Scientist: The target is thioredoxin domain-containing protein 17 from Pancrustacea: MAQKFEVSGLDEYKEKLESLSSSGKTIIAMFSGGKDPATGQSWCPDCVVAQPVVDKAVSQASEDFIYVYCSVGGRDFWKDKNCVFRTDPSLKLKSVPTLIKVGTPQRLEEAQCANPKLVEMLFED

The starting design is a 72-residue minibinder: QPFWEKIGLKTEAAYPRELRWAAKLGRIALKKIIEILREYKSGKISLKGTIEEIIIFISYYLEMLPRFIKSN

Predicted structure:
């Protein structure tokens, strides 16, 4: 099972990546609309649909992988075209959910994140 | 020296980085396609479902190729 971390916002995401840089493990990052504390679910319907698929893949992944869940914040924050997640050179997110194999150009976007075999492919070397 | 040896695919690090990444992704995608075919053989999915899944994987691989090339 992959080790799991949860962060919120770009600064926490970058700090977490730096803290993991010496692990030698492959990092898979999920970027999702923020969770509503009352429901525990993201404001993003596509993110809600993808989450159980991603959770299953993470539970089955080898210890060679690290999973980082990153909230991109609230809906209004995300929808701003100048949102730091959209402009950051290493991310340049176009949509949520997005899954990235960190350090590679490989990513899944939107409905791809709900396809079990595509998600499993991220957790393979 | 044959022309194809200068641009051909090899197992060594002589290939540009983007071709090594593309080959790695292709190998992984092939493994998943083989899993899909095994599910068909075992009766877990239909022929139509098998074809639809394989098209998804081929389309995804083709979508990613430019990203590997452009990222370098």
């Amino acid at each position: 099972m992959a080790q799991k971390f949860e962060v919120s916002g770009l600064d926490e995401y970058k700090e977490k990546l730096e803290s993991l840089s010496s692990s030698g493990k492959t990092i898979i990052a999920m970027f999702s609309g923020g969770k509503d504390p009352a429901t525990g679910q993201s404001w993003c319907p596509d993110c809600v649909v993808a989450q159980p698929v991603v959770d299953k893949a993470v539970s089955q992944a080898s210890e060679d992988f690290i999973y980082v869940y990153c909230s991109v914040g609230g809906r209004d924050f995300w929808k701003d075209k100048n949102c730091v997640f959209r402009t950051d050179p290493s991310l340049k997110l176009k949509s949520v959910p997005t899954l990235i194999k960190v350090g590679t150009p490989q990513r899944l976007e939107e409905a791809q994140c709900a396809n079990p075999k595509l998600v499993e492919m991220l957790f393979e070397d | 020296q044959p022309f194809w040896e200068k641009i051909g695919l090899k197992t060594e690090a002589a290939y540009p980085r983007e071709l090594r990444w593309a080959a790695k992704l292709g190998r992984i995608a092939l493994k998943k396609i083989i899993e899909i075919l095994r599910e068909y053989k075992s009766g877990k999915i239909s022929l139509k479902g098998t074809i639809e899944e394989i098209i998804i994987f081929i389309s995804y691989y083709l979508e990613m190729l430019p990203r590997f090339i452009k990222s370098n």

Where do they meet?

Colleague: The binder's second and third helices cover a target strand, a helix and adjoining loops. The target offers a hydrophobic patch at Leu108, Leu118 and Met121, bordered by Pro105 and charged residues including Arg107, Glu109, Lys117, Glu120 and Glu124. All structures and binding outcomes here are computed, not measured.

Scientist: Take the best design so far as the reference. Which binds more strongly, that or a candidate with the binder replacement Glu35→Asp?

Colleague: Neither; they are predicted to be equivalent. Glu35, in the second helix, lies near the target's similarly charged Glu120 and Glu124. The shorter aspartate makes no lasting contact, so any repulsion it relieves seems unimportant. The starting design stays.

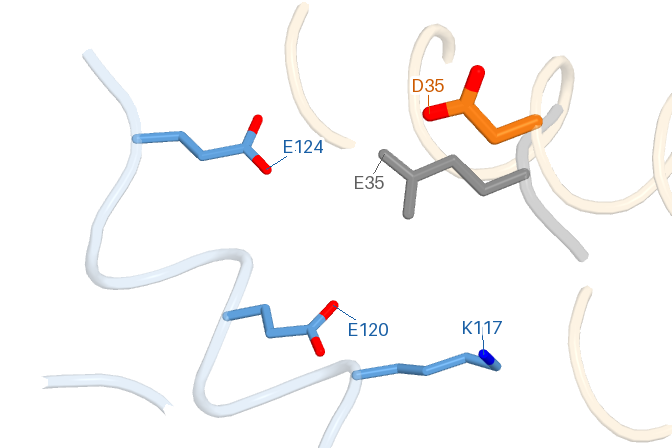
Binder Glu35→Asp, with the old side chain gray, the new one orange, and target Lys117, Glu120 and Glu124 blue. These views use one predicted model apiece and draw its polar contacts as dashes; a bond that most other predictions lack is treated as absent in the text.

Scientist: Is Met64→Glu harmful or helpful to the complex?

Colleague: Harmful, by prediction. Met64, in the third helix, rests against target Gln106, whereas the candidate cannot be placed reliably. A charge may be poorly tolerated where that nonpolar chain sits.

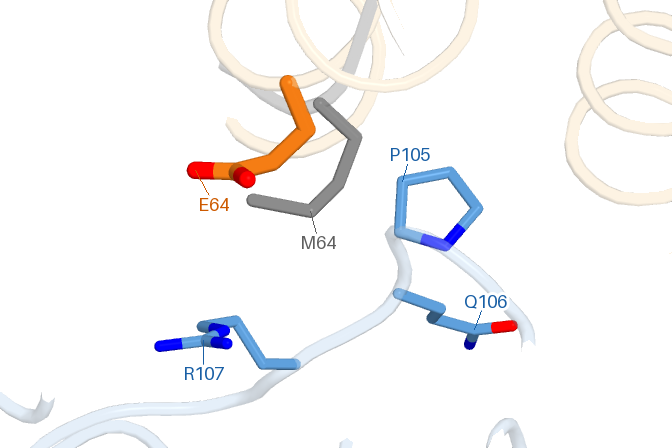
Binder Met64→Glu beside target Pro105, Gln106 and Arg107.

Scientist: How does Arg27→Ile + Ile36→Thr bind compared with the reference?

Colleague: It is predicted to bind more tightly, and becomes the reference. These second-helix replacements give up Arg27's glancing contact with target Asp125 and Ile36's packing against target Lys117. Binder Lys31 also loses its salt bridge to target Glu124. Those losses don't explain the gain, and neither replacement can be credited alone.

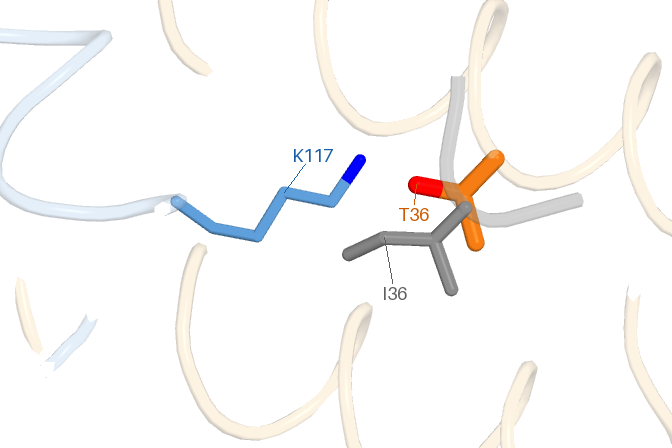
Binder Ile36→Thr beside target Lys117.

Scientist: Which binds more strongly, Trp21→Phe + Glu63→Arg or the reference?

Colleague: The reference, as modelled. In the second helix, the smaller ring keeps target Thr104 but loses Pro105. In the third, Arg63 trades a hydrogen bond to target Gln112 for a salt bridge to Glu109. Binder Glu53 gains a bridge to target Lys117, while binder Phe68 and Ser71 lose loop contacts. The new charge pairs apparently don't cover the losses.

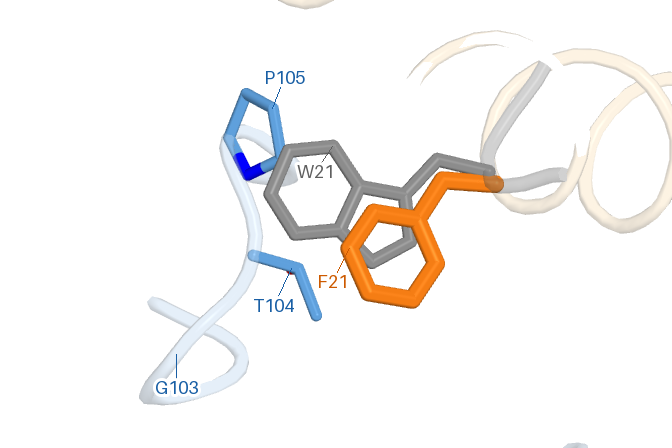
Binder Trp21→Phe beside target Gly103, Thr104 and Pro105.

Scientist: Does Glu63→Val help or harm?

Colleague: It is expected to harm binding. Valine removes a like-charge pairing with target Glu109, and binder Glu53 again bridges to target Lys117, but the hydrogen bond to target Gln112 disappears. Arginine loses it too, which suggests that bond is worth the nearby repulsion.

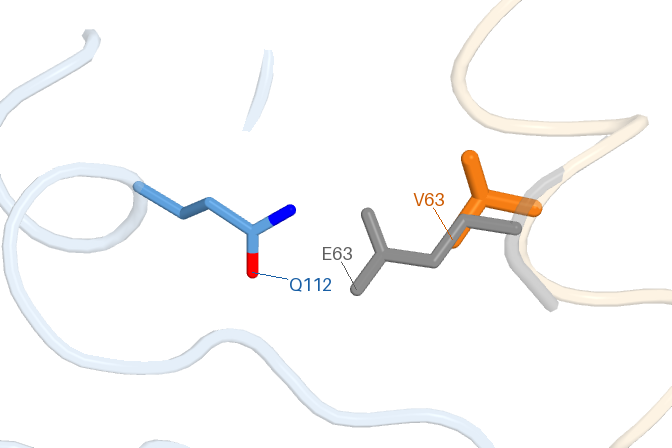
Binder Glu63→Val beside target Gln112.

Scientist: How does Leu25→Asn + Arg67→Asp compare?

Colleague: Predicted binding is far weaker, with no dependable arrangement of the complex. In the reference, second-helix Leu25 grazes target Gln106 and Met121, while third-helix Arg67 lies against target Arg107 and pairs with Glu109. Asparagine and aspartate both favor helices less, which might contribute, but their effects can't be separated.

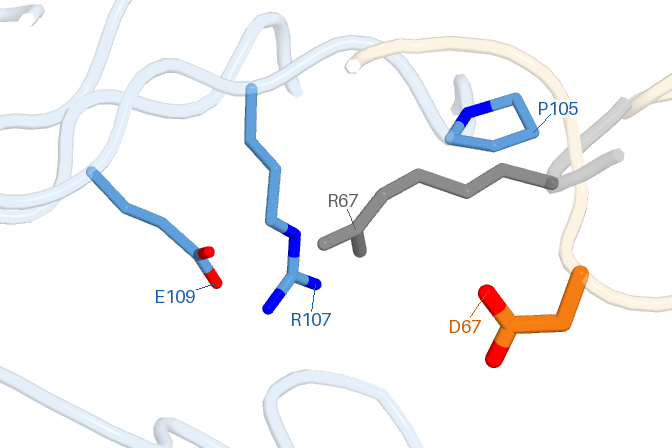
Binder Arg67→Asp, overlaid on the earlier design's pose, with target Pro105, Arg107 and Glu109.

Scientist: Rank Trp21→Phe + Glu53→Met against the reference.

Colleague: The reference is computed to bind more strongly. Met53, in the third helix, settles against target Lys117, which glutamate only brushes. However, binder positions 21 and 71 both lose target Pro105, and binder Glu35 approaches target Glu124. Reduced loop packing may matter, though either replacement could be responsible.

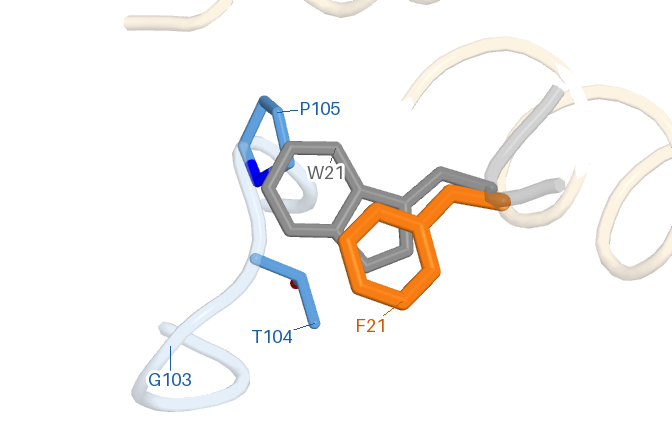
Binder Trp21→Phe near target Gly103, Thr104 and Pro105.

Scientist: Is Trp21→Phe + Arg67→Glu helpful or harmful?

Colleague: Roughly neutral in the prediction, so the reference stays. Position 67 loses target Arg107 and Glu109, and binder Phe68 and Ser71 leave the loop. Binder Phe21 and Tyr60 gain contact with target Gln106, perhaps compensating. Arg67's salt bridge thus looks dispensable here, and negative charge at 67 seems insufficient to explain the aspartate candidate's large drop.

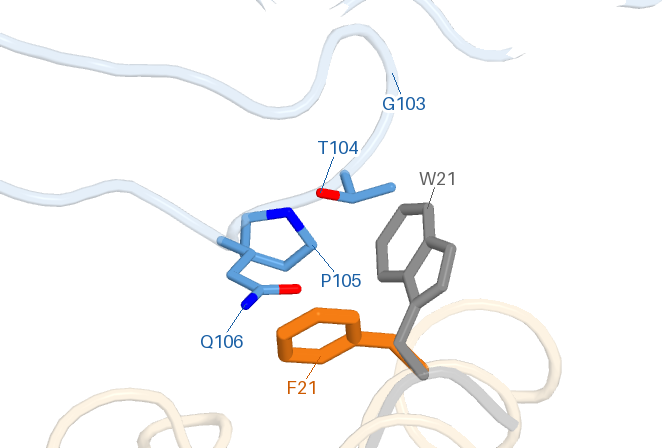
Binder Trp21→Phe with target Gly103, Thr104, Pro105 and Gln106.

Scientist: Describe how Tyr60→Asp binds relative to the reference.

Colleague: Far more weakly, by prediction. From the third helix, Tyr60 covers target Leu108, Leu118 and Met121 and hydrogen-bonds to the backbone of Arg107. The candidate's placement is uncertain, but a short, charged aspartate would plausibly miss that bond and be costly to bury in a hydrophobic patch.

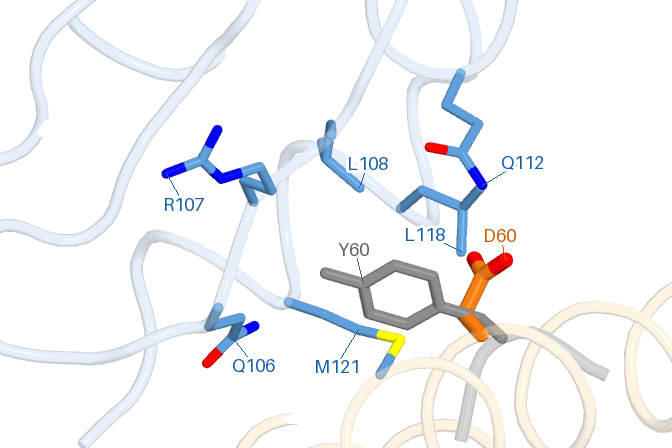
Binder Tyr60→Asp, overlaid on the earlier design's pose, with target Arg107, Leu108, Leu118 and Met121.

Scientist: Which is stronger, Ala29→Trp or the reference?

Colleague: The reference has the stronger predicted binding. Ala29, in the second helix, scarcely reaches target Met121; tryptophan presses against it, and packing increases elsewhere too. The added packing doesn't explain the decline, though binder Glu35 also moves near target Glu120, and the bulky ring may strain the fit.

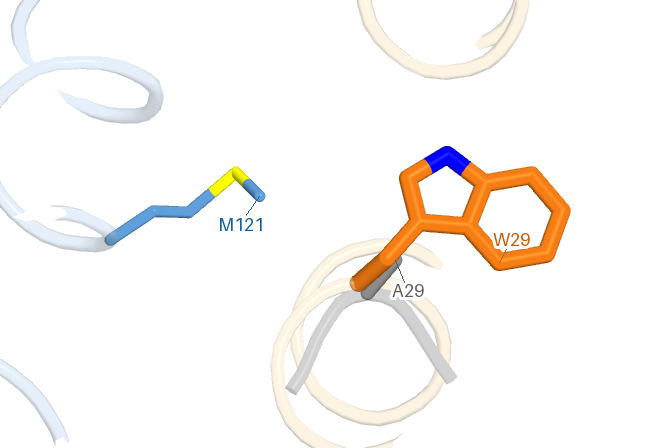
Binder Ala29→Trp beside target Met121.

Scientist: Does Phe57→Leu harm or help the complex?

Colleague: It is predicted to help greatly, and joins the reference. This third-helix position keeps target Lys117 but releases Met121. Binder Lys32 now meets target Lys117, and binder Glu53 hydrogen-bonds to target Asn115. A smaller hydrophobic side chain may let the helices seat better, even though binder Phe68 and Ser71 lose loop contacts and Glu35 nears target Glu120.

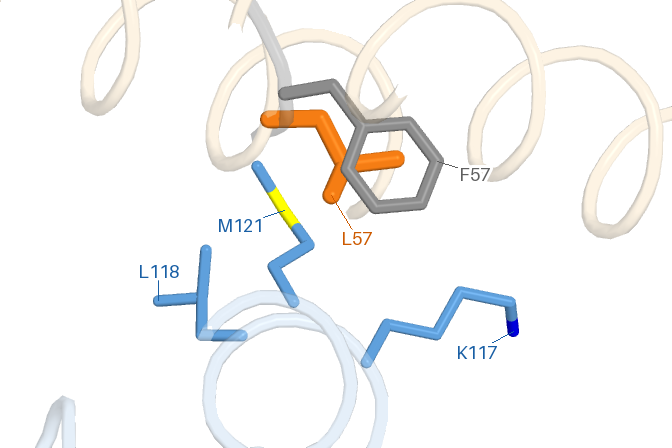
Binder Phe57→Leu beside target Lys117, Leu118 and Met121.

Scientist: How does Trp21→Phe bind on its own?

Colleague: Much as the reference does, by computation, so tryptophan stays. Phenylalanine gives up target Thr104 and Pro105 at no evident cost. That casts suspicion on its partners in the earlier weaker pairs, although those candidates have a different reference.

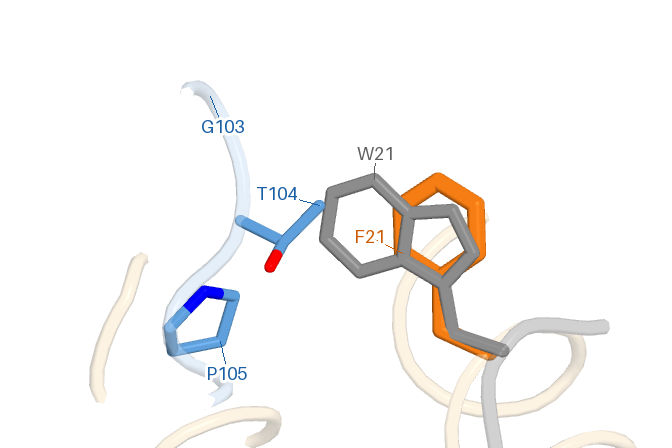
Binder Trp21→Phe alongside target Gly103, Thr104 and Pro105.

Scientist: Where does Ala29→Gly + Leu57→Ser rank against the reference?

Colleague: Far below it in predicted binding, and without a trustworthy docked position. In the reference, Ala29 skims target Met121 and Leu57 leans on target Lys117. Glycine may loosen the helix and serine may remove useful nonpolar surface; either could contribute.

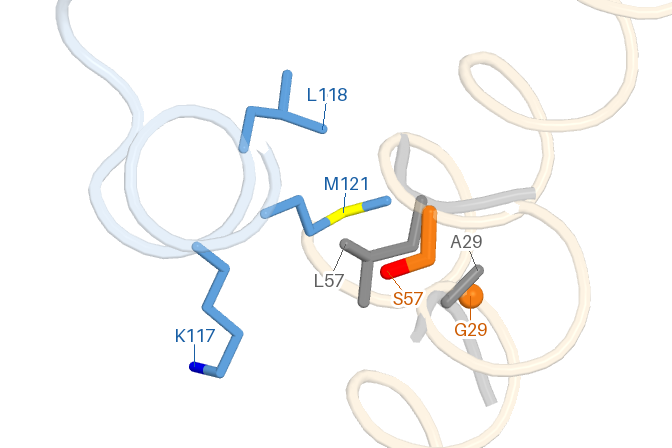
Binder Ala29→Gly + Leu57→Ser, overlaid on the earlier design's pose, with target Lys117, Leu118 and Met121.

Scientist: Is Ile28→Asn + Tyr60→Met harmful or helpful?

Colleague: Very harmful, as modelled. Second-helix position 28 keeps target Glu124 but loses Met121. Met60 contacts target Met121 and Leu122, giving up Leu108, Gln112, Leu118 and the backbone bond to Arg107. Both replacements plausibly leave the hydrophobic patch less well covered, and methionine has no hydroxyl to supply that bond.

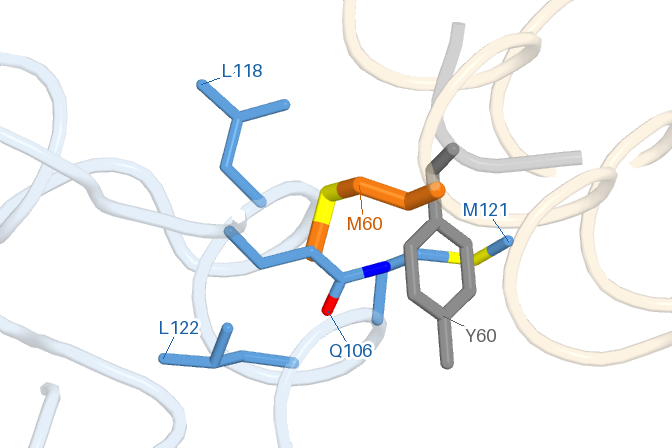
Binder Tyr60→Met, with the old binder overlaid on the new pose, near target Gln106, Leu118, Met121 and Leu122.

Scientist: How does Glu18→Phe compare with the reference?

Colleague: It is expected to bind more tightly, and is carried forward. Neither side chain at this second-helix position makes lasting contact with the target, and binder Trp21 loses target Thr104. The contacts leave this gain unexplained.

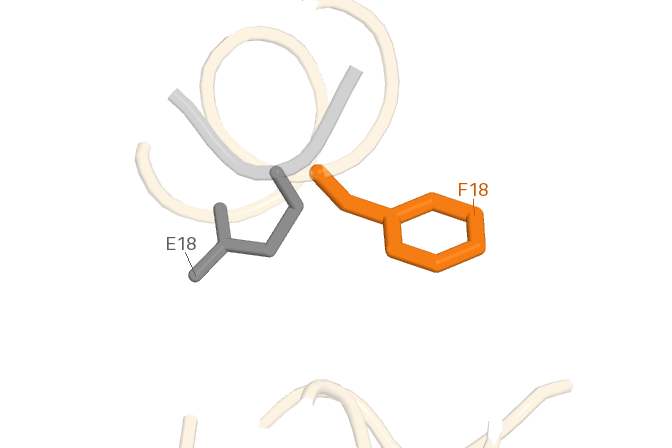
Binder Glu18→Phe, with no target residue near enough to draw.

Scientist: Which binds more strongly, Glu53→Leu or the reference?

Colleague: Neither; the predictions look equivalent, so glutamate stays. Leucine exchanges the hydrogen bond to target Asn115 for packing against Lys117. That lysine loses binder Lys32 and Leu57 but pairs with binder Glu35, so the changes may balance.

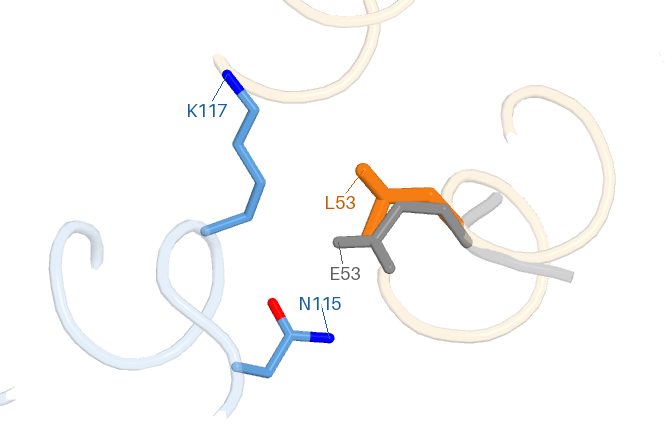
Binder Glu53→Leu beside target Asn115 and Lys117.

Scientist: Does Ile28→Tyr + Ile56→Trp help or harm?

Colleague: It harms predicted binding greatly. Tyr28 keeps target Met121 and Glu124 and adds packing and a backbone hydrogen bond at Asp125. Third-helix Trp56 keeps target Leu118 and adds Ala111 and Gln112. Binder Lys32, however, loses its salt bridge to target Glu124. The larger rings may disturb the fit, though the contacts hardly explain so large a drop.

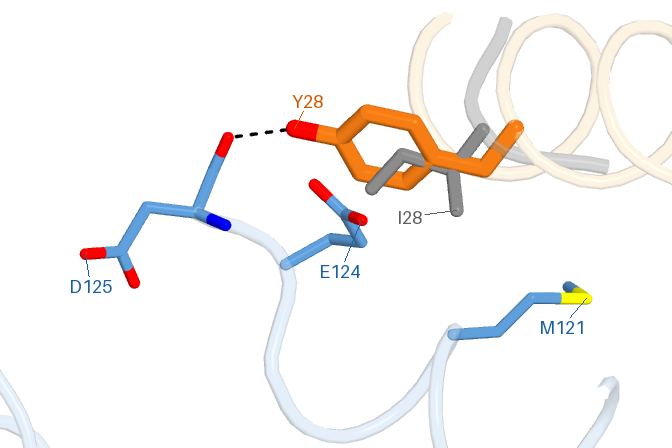
Binder Ile28→Tyr beside target Met121, Glu124 and Asp125.

Scientist: Which design ranks best overall?

Colleague: The one carrying Glu18→Phe + Arg27→Ile + Ile36→Thr + Phe57→Leu. It is predicted to bind far better than the start, with a confidently modelled interface.

Its sequence is: QPFWEKIGLKTEAAYPRFLRWAAKLGIIALKKIIETLREYKSGKISLKGTIEEIIILISYYLEMLPRFIKSN

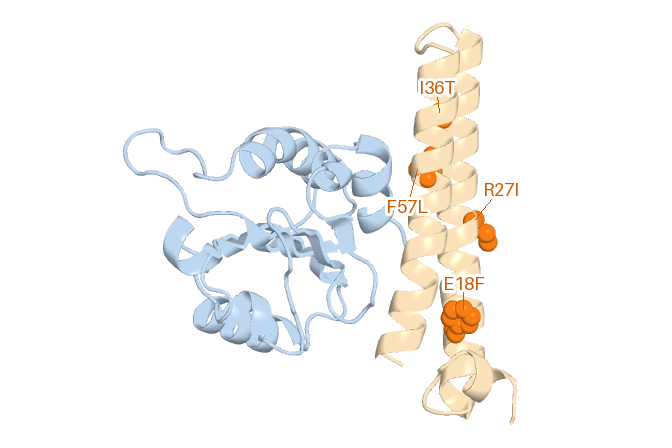
The final complex, with the target pale blue, the binder pale orange, and side chains differing from the start as orange spheres.

Scientist: What does this target want from a binder?

Colleague: The predictions favor tyrosine at binder position 60, covering target Leu108, Leu118 and Met121 while bonding to the backbone of Arg107. Around it they favor medium-sized hydrophobic side chains: leucine over phenylalanine at 57 and, on evidence from paired replacements only, isoleucine at 28 and 56. Alanine suits 29, methionine suits 64, and glutamate at 63 reaches target Gln112.

At the rim, the best model pairs binder Lys32 with target Glu120 and Glu124, and binder Glu39 with target Lys117, though neither position is varied. Binder Phe18 and the Ile27 and Thr36 pair are favored for unclear reasons, while positions 21, 35, 53 and 67 tolerate some change. The predictions argue against acidic residues at 60 or 64, valine at 63, shrinking 29 and 57 together, and large rings at 29 or at 28 and 56 together, even when those rings touch more of the target.